Client: Which surface of the target does the binder cover?

Consultant: Mostly strands and a few adjoining loops of bL21, a large ribosomal subunit protein from Bacteroidota. Every structure and every effect on binding here comes from computation, not experiment.

Client: The target sequence is: MFAIVDIAGQQFKVKQNDSLFVHRLQGNPGDSVQPKVLMTSNGGSLNMNGSVQAEIMEHLQGDKVITFHKKRRKGYTKKIGHREALTKIRITSLA

The starting nanobody, numbered sequentially like the target, is: QVQLQESGGGLVQAGGSLRLSCAASGNTSSILLVGWYRQAPGKEREFVAGIEGTSTVYADSVKGRFTISRDNAKNTVYLQMNSLKPEDTAVYYCAAVLEDETPFYWGQGTQVTVSS

Computed backbone of the complex, before any changes:
């Protein structure tokens, strides 16, 4: 049994007790969230009326992305770094 | 690993029909579910239709007009789109979900443009 969910604009296949990293969500560790369910599959039977519960485990930053902008005028080089804000969640129930 | 290739997009007049194809290659025996998604410029990607075995589901906006089907011998999933409307204009993507893997596998997309 699994569900396809949409969390912060991304799609995921989830099963009960799965943990995953999504774009930062509002809330604190221990809070429950209900992701948007696109469909569920129960023994090969798809339907669109399922529900998923998840728990926020922690908030963290993902890998830092560094973009180099080289502008040739007397050897000028500039670094720009970015970090992605993420939330780890665990799927607590799937119905 | 699975690769997906969409085809069949193009320009069509409102009320017309197109059939999209999603050909799968690689480890195709592990494919559990195939879905079609679409994204119009400046909008979020939205679900269109999905198929697992003989079971199918459709977004309300396309139900009765679109039909998803599969040819296992060709490892190809089709989306038959009838009674097309200008609001169906988007890039259409197929995606595969594999049995024991977490990531979705996406095709590169095919443009569908419906003129009024």
């Amino acid at each position: 049994m699994f569900a396809i969910v949409d969390i912060a604009g991304q799609q995921f296949k989830v099963k009960q007790n799965d943990s995953l990293f999504v774009h930062r969500l509002q809330g604190n560790p221990g809070d429950s969230v209900q992701p948007k369910v696109l469909m569920t599959s129960n023994g090969g039977s798809l339907n669109m009326n399922g529900s998923v519960q998840a728990e926020i485990m922690e908030h963290l930053q993902g890998d830092k992305v560094i973009t180099f902008h080289k502008k040739r005028r007397k050897g000028y080089t500039k670094k720009i770094g970015h970090r992605e804000a993420l939330t780890k969640i665990r799927i607590t129930s799937l119905a | 690993q699975v690769q997906l290739q969409e085809s069949g997009g193009g320009l069509v007049q409102a009320g017309g029909s197109l059939r999209l194809s999603c050909a799968a290659s690689g480890n195709t025996s592990s494919i559990l579910l195939v879905g079609w998604y679409r994204q119009a410029p400046g909008k979020e990607r939205e679900f269109v239709a999905g198929i697992e075995g003989t079971s199918t589901v459709y977004a309300d906006s396309v139900k009765g007009r679109f039909t998803i089907s599969r040819d296992n011998a060709k490892n190809t999933v089709y989306l038959q789109m009838n009674s097309l409307k200008p609001e169906d204009t988007a890039v259409y993507y197929c995606a595969a979900v594999l049995e024991d893997e977490t990531p979705f596998y996406w095709g590169q997309g095919t443009q569908v443009t419906v003129s009024s």

The first candidate is S29F/E52V/E99R. Binder Ser29 has no steady contact, Glu52 hydrogen-bonds to target Ser41 and lies against Phe2, Gly44 and Leu46, and Glu99's backbone bonds to target Lys13. True or false: predicted binding strengthens.

Consultant: False; it gets far weaker, with no reliable pose. Valine cannot make the Ser41 bond, though any of the substitutions could be responsible.

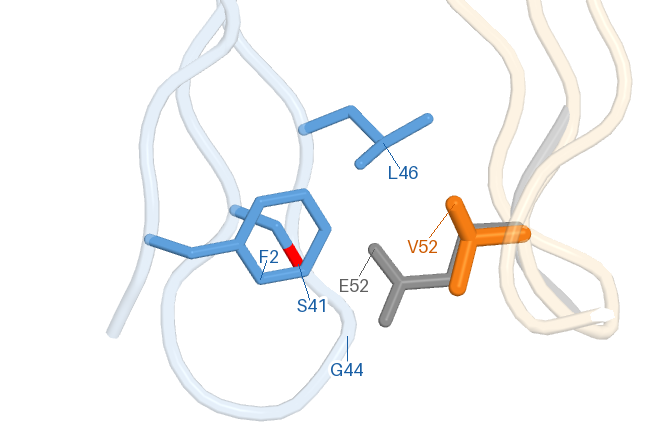
E52V beside target Phe2, Ser41, Gly44 and Leu46, with the old side chain gray, the new one orange and target residues blue. These views use one predicted model apiece and draw its polar contacts as dashes; some don't hold up in repeat predictions, and the text doesn't count them.

Client: In S55D/A59G, binder Ser55 starts against target Ser45 and Leu46, bonding to Leu46's backbone, while Ala59 grazes target Met48. Is predicted binding improved over the incumbent, our best design so far?

Consultant: No, it declines steeply, and no dependable pose emerges. Aspartate may suit that backbone contact poorly, but the two effects aren't separated here.

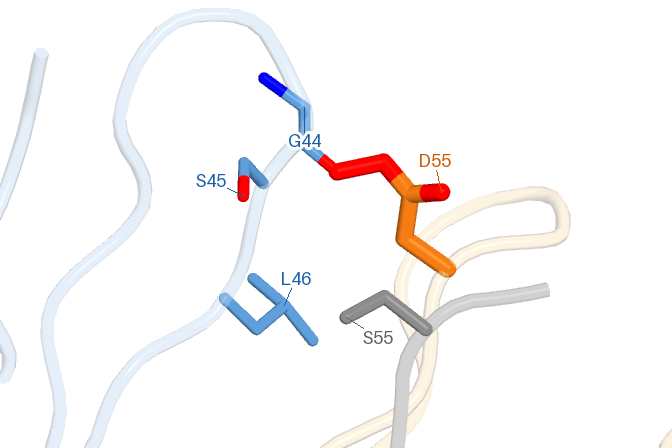
S55D with target Gly44, Ser45 and Leu46.

Client: G50Y/S55H/V57G changes Ser55 too, plus Gly50, which brushes target Leu46, and Val57, which rests on target Met39, Leu46, Asn47 and Met48. Does it undermine the incumbent?

Consultant: Yes, severely in the prediction, leaving the pose uncertain. Glycine removes a well-placed hydrophobic side chain, and the two new rings may crowd the interface.

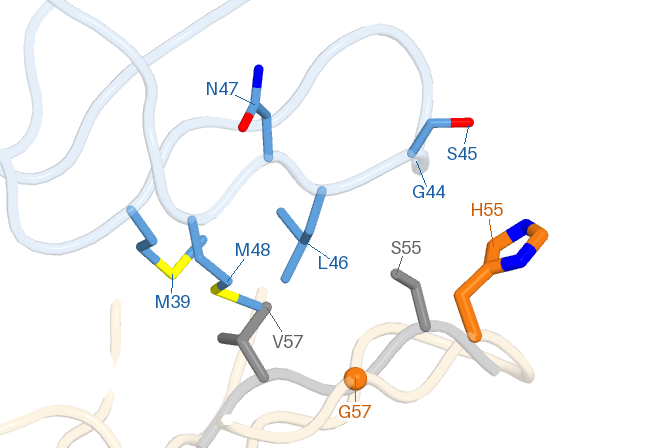
V57G and S55H near target Met39, Ser45, Leu46, Asn47 and Met48.

Client: Up, down or flat for Y58I/F104G? Binder Tyr58 skims target Met48, and Phe104 covers target Ile4, Gln11, Phe12 and Lys13.

Consultant: Far down, by prediction, without a trustworthy pose. Losing the ring's packing is the likelier cause, although Y58I may contribute.

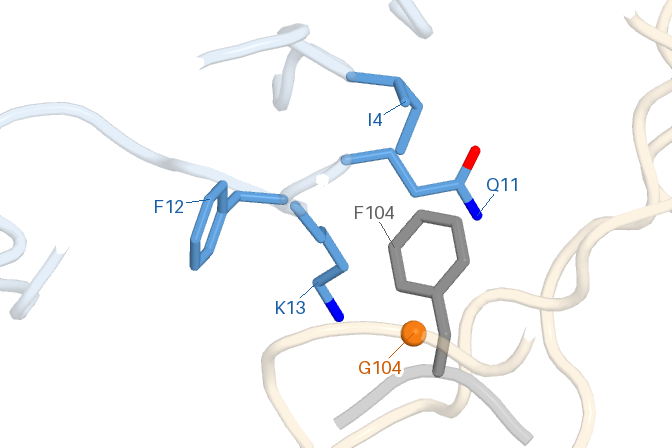
F104G with target Ile4, Gln11, Phe12 and Lys13.

Client: D100Y/E101P/F104L replaces that ring along with Asp100, which grazes target Lys13, and Glu101, whose backbone bonds to it. True or false: modelled binding strengthens.

Consultant: False; it weakens greatly. Tyr100 reaches target Lys13 and Lys15, but Pro101 loses the bond and Leu104 packs against only target Ile4 and Gln11. Binder Leu33 also leaves target Phe2, and Ser55 leaves target Ser45. Proline lacks an amide hydrogen and may reshape CDR3, but the blame can't be assigned.

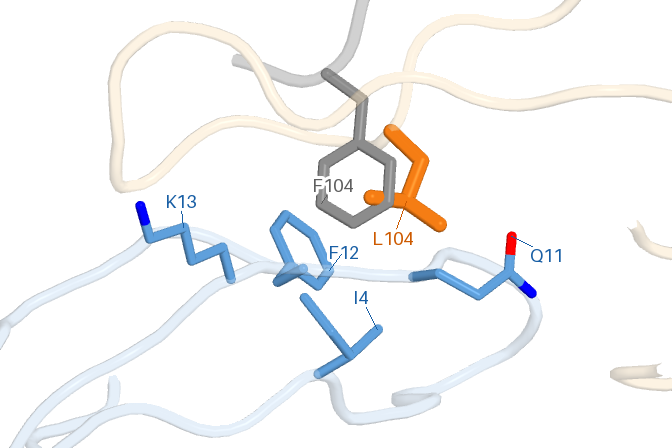
F104L beside target Ile4, Gln11, Phe12 and Lys13.

Client: Does S55D alone, replacing the serine bonded to target Leu46's backbone, improve on the incumbent?

Consultant: No, predicted binding falls sharply, with no credible pose, so this substitution could account for the S55D/A59G result. The site probably favors a small, neutral hydroxyl over a charge.

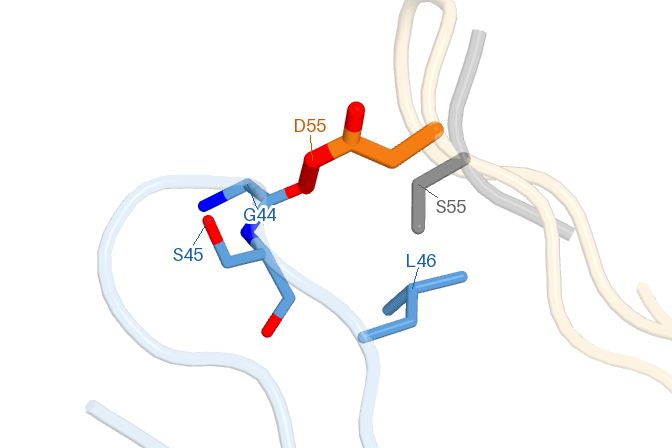
S55D near target Gly44, Ser45 and Leu46.

Client: Binder Thr56 lightly touches target Leu46, and Leu98's backbone bonds to target Lys13. Does T56I/L98R undermine the incumbent?

Consultant: Yes, heavily, and the prediction settles on no pose. Arginine might be repelled by Lys13, but the old contacts don't explain so large a loss.

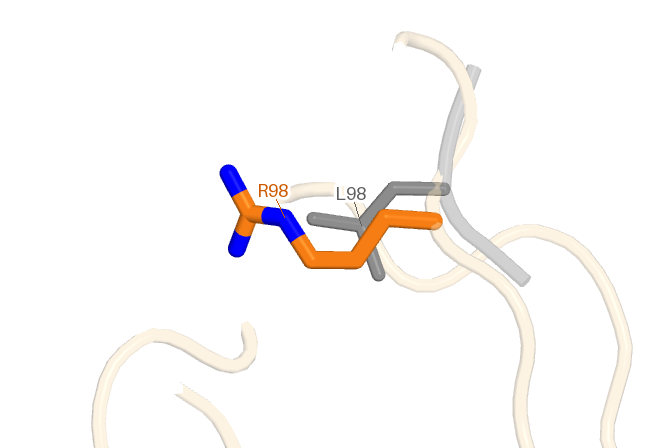
L98R, with no target residue close enough to draw.

Client: Up, down or flat for E99Q/P103G? Binder Glu99 holds target Lys13 through its backbone, and Pro103 has no lasting contact.

Consultant: Up, by prediction, making this the incumbent. Gln99 keeps the bond and Gly103 stays clear of the target, so contacts don't explain the gain. Removing a charge or loosening CDR3 might help.

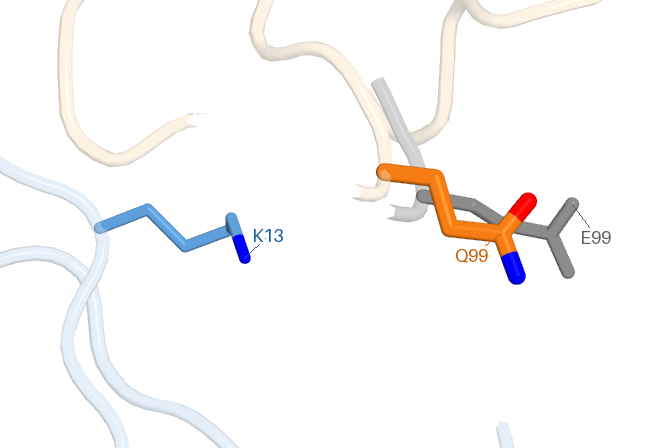
E99Q beside target Lys13.

Client: E52L/S55E/Y58S replaces the binder's hydrogen-bond partners for target Ser41 and Leu46, and the tyrosine skimming target Met48. True or false: predicted binding strengthens.

Consultant: False; it weakens. Leu52 still meets target Phe2 and Leu46, Glu55 lies against target Ser45 and Leu46, and Ser58 grazes Met48. Both hydrogen bonds are gone, however, which plausibly explains the decline.

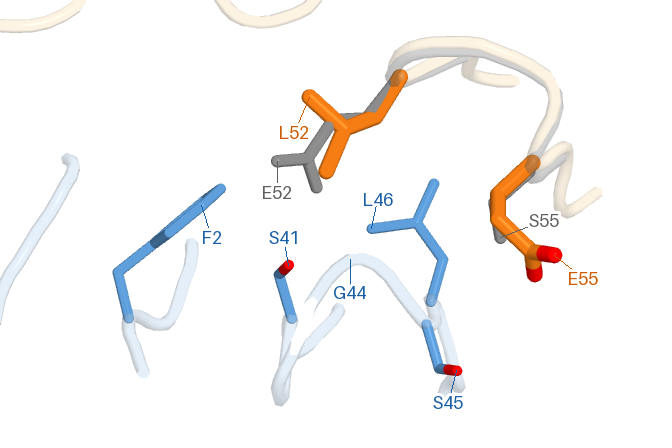
E52L and S55E with target Phe2, Ser41, Gly44, Ser45 and Leu46.

Client: Binder Glu52 bonds to target Ser41 amid Phe2, Gly44 and Leu46. Does E52R improve on the incumbent?

Consultant: No, computed binding declines greatly. Arg52 retains Ser41, Gly44 and Leu46 but loses Phe2, and binder Trp106 comes off target Gln11. The hydrogen bond alone seems insufficient; glutamate's size or charge probably matters too.

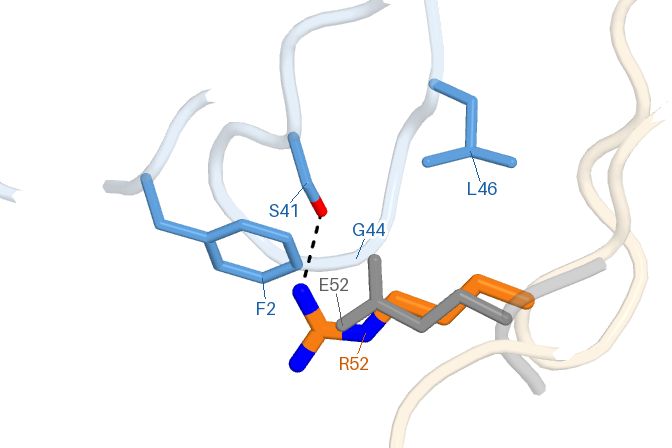
E52R among target Phe2, Ser41, Gly44 and Leu46.

Client: In the incumbent, Phe104 sits on target Ile4, Gln11 and Phe12. Does F104L by itself undermine the design?

Consultant: No, it is predicted to build on it, and it carries forward. Leu104 keeps Gln11 and Phe12, binder Val97 picks up Ile4, and Leu98's backbone bonds to target Lys13, though Glu52 loses target Phe2. A smaller hydrophobic residue may let CDR3 settle better. Its earlier loss may reflect its companions or the different background.

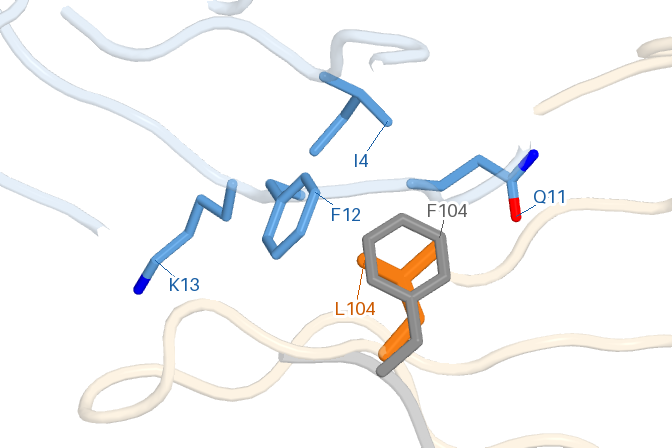
F104L with target Ile4, Gln11, Phe12 and Lys13.

Client: Up, down or flat for I51V/L104Q? Binder Ile51 brushes target Leu46, and Leu104 rests on target Gln11 and Phe12.

Consultant: Far down in the prediction. Val51 still brushes Leu46, but Gln104 only skims target Ile4 and Gln11, and binder Ser55 stops packing against Leu46. Position 104 probably needs a nonpolar side chain, though I51V is not excluded.

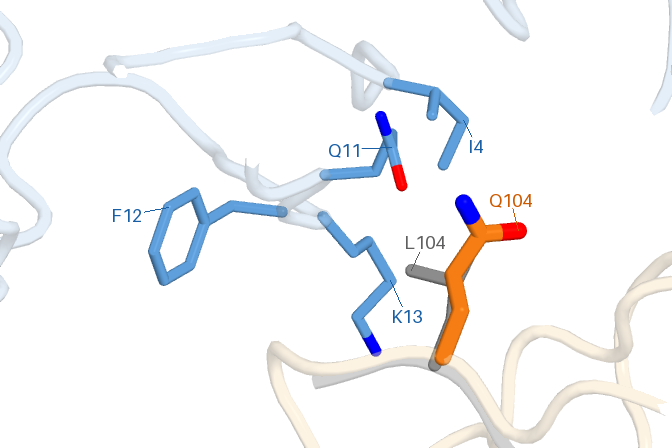
L104Q near target Ile4, Gln11, Phe12 and Lys13.

Client: G50V/V57D/V97L changes Gly50 beside target Leu46, Val57 on the patch around target Met39 and Met48, and Val97 on target Ile4 and Lys13. True or false: expected binding strengthens.

Consultant: False; it is much weaker, with no convincing pose. Burying aspartate among methionines and leucine is probably costly, and the other substitutions add bulk.

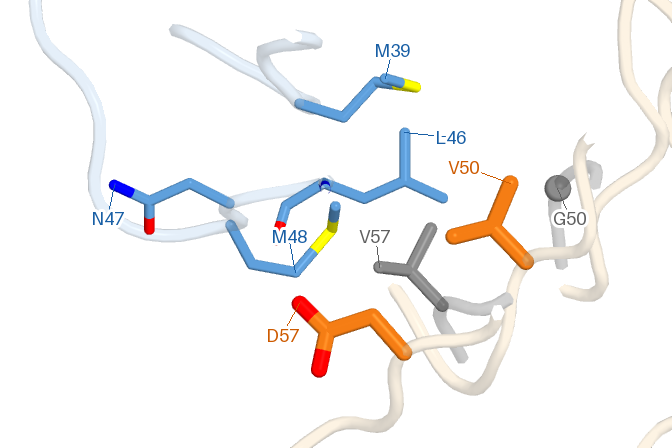
V57D and G50V with target Met39, Leu46, Asn47 and Met48.

Client: Binder Leu32 leans on target Phe2, and Gln99's backbone bonds to target Lys13. Does L32I/Q99P improve on the incumbent?

Consultant: No, predicted binding is on a par, so the incumbent stays. Both contacts survive, although binder Leu98 loses its Lys13 bond. Isoleucine remains hydrophobic, and proline can presumably still bond through its carbonyl.

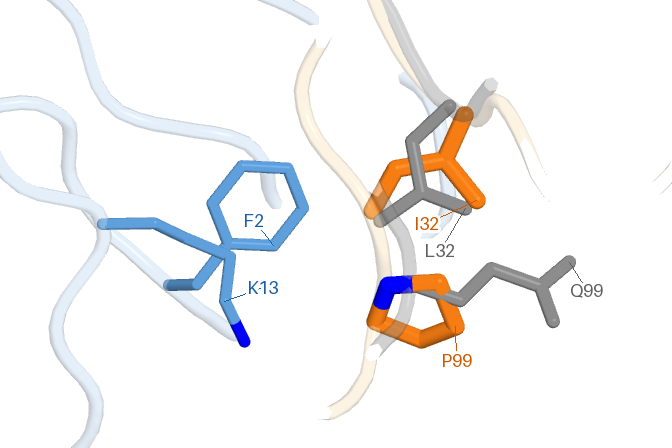
L32I and Q99P with target Phe2 and Lys13.

Client: L32G/V57Y/D100W replaces the leucine on target Phe2, the valine on the methionine patch and the aspartate grazing target Lys13. Does it undermine the incumbent?

Consultant: Yes, drastically in the model, and the pose is unresolved. Glycine gives up packing and tyrosine may be too large for the patch, but no single cause is isolated.

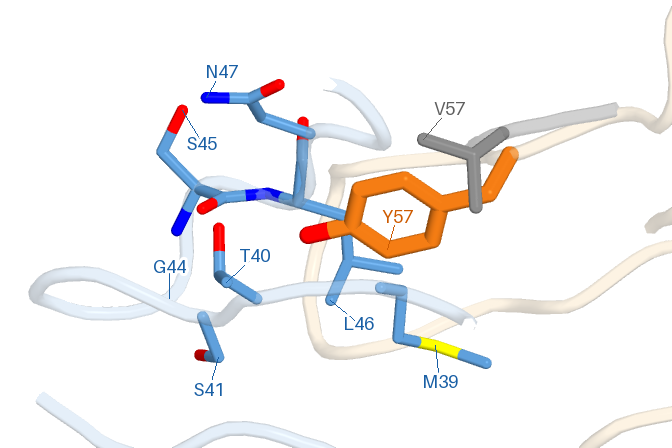
V57Y laid onto the earlier design's pose, near target Met39, Ser41, Leu46 and Asn47.

Client: Up, down or flat for G53R/Q99P/D100H? Binder Gly53 has no steady contact, Gln99's backbone bonds to target Lys13, and Asp100 grazes it.

Consultant: Up, by prediction, so all three are kept. Arg53 bonds to target Gly43's backbone and lies against Gly44, while Pro99 and His100 preserve the old contacts. Framework Tyr37 also gains target Gln11. Arginine's reach to that loop is a plausible reason, though it appears only in combination.

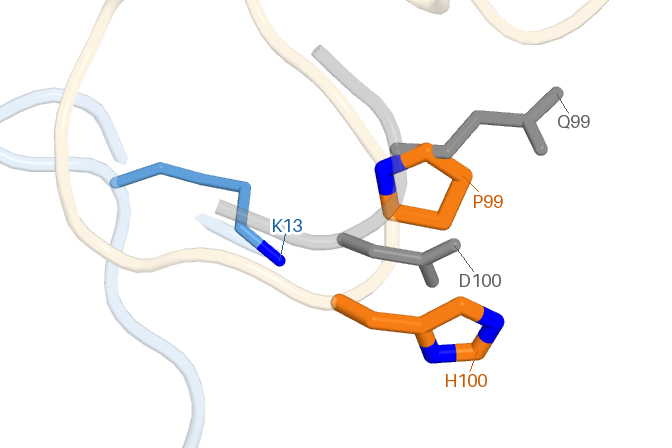
Q99P and D100H beside target Lys13.

Client: Which design is best overall?

Consultant: That one, predicted to bind far better than the start, with a confidently modelled interface. It carries G53R/E99P/D100H/P103G/F104L and reads: QVQLQESGGGLVQAGGSLRLSCAASGNTSSILLVGWYRQAPGKEREFVAGIERTSTVYADSVKGRFTISRDNAKNTVYLQMNSLKPEDTAVYYCAAVLPHETGLYWGQGTQVTVSS

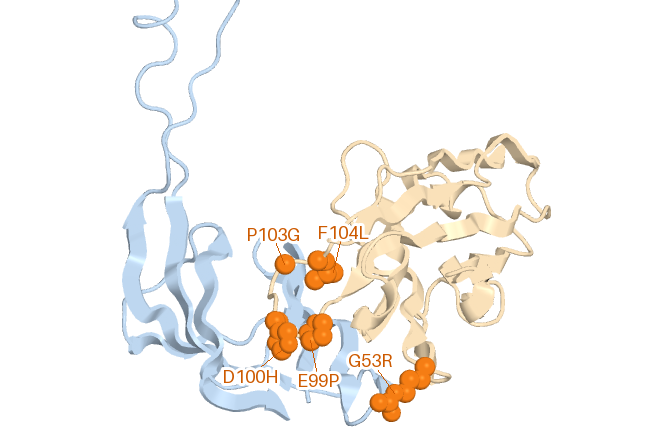
The final complex, with the target pale blue, the binder pale orange and side chains that differ from the start as orange spheres.

Client: What does this target want from a binder?

Consultant: The predictions favor hydrophobic cover for target Phe2, Met39, Leu46 and Met48, supplied by binder Leu32, Leu33, Phe47 and a compact Val57. Beside that, they favor glutamate at binder 52 for target Ser41, serine at 55 for target Leu46's backbone, and possibly arginine at 53 for target Gly43.

In CDR3, they favor Val97 on target Ile4, leucine over phenylalanine at 104 against target Gln11 and Phe12, and backbone bonds from 98, 99 and 102 to target Lys13. Framework Tyr37, Arg45 and Trp106 surround target Gln11.

The clearest things to avoid are aspartate at binder 55 and arginine at 52. On evidence from combined substitutions only, the predictions also disfavor enlarging Gly50, replacing Val57, proline at 101, and glycine or glutamine at 104.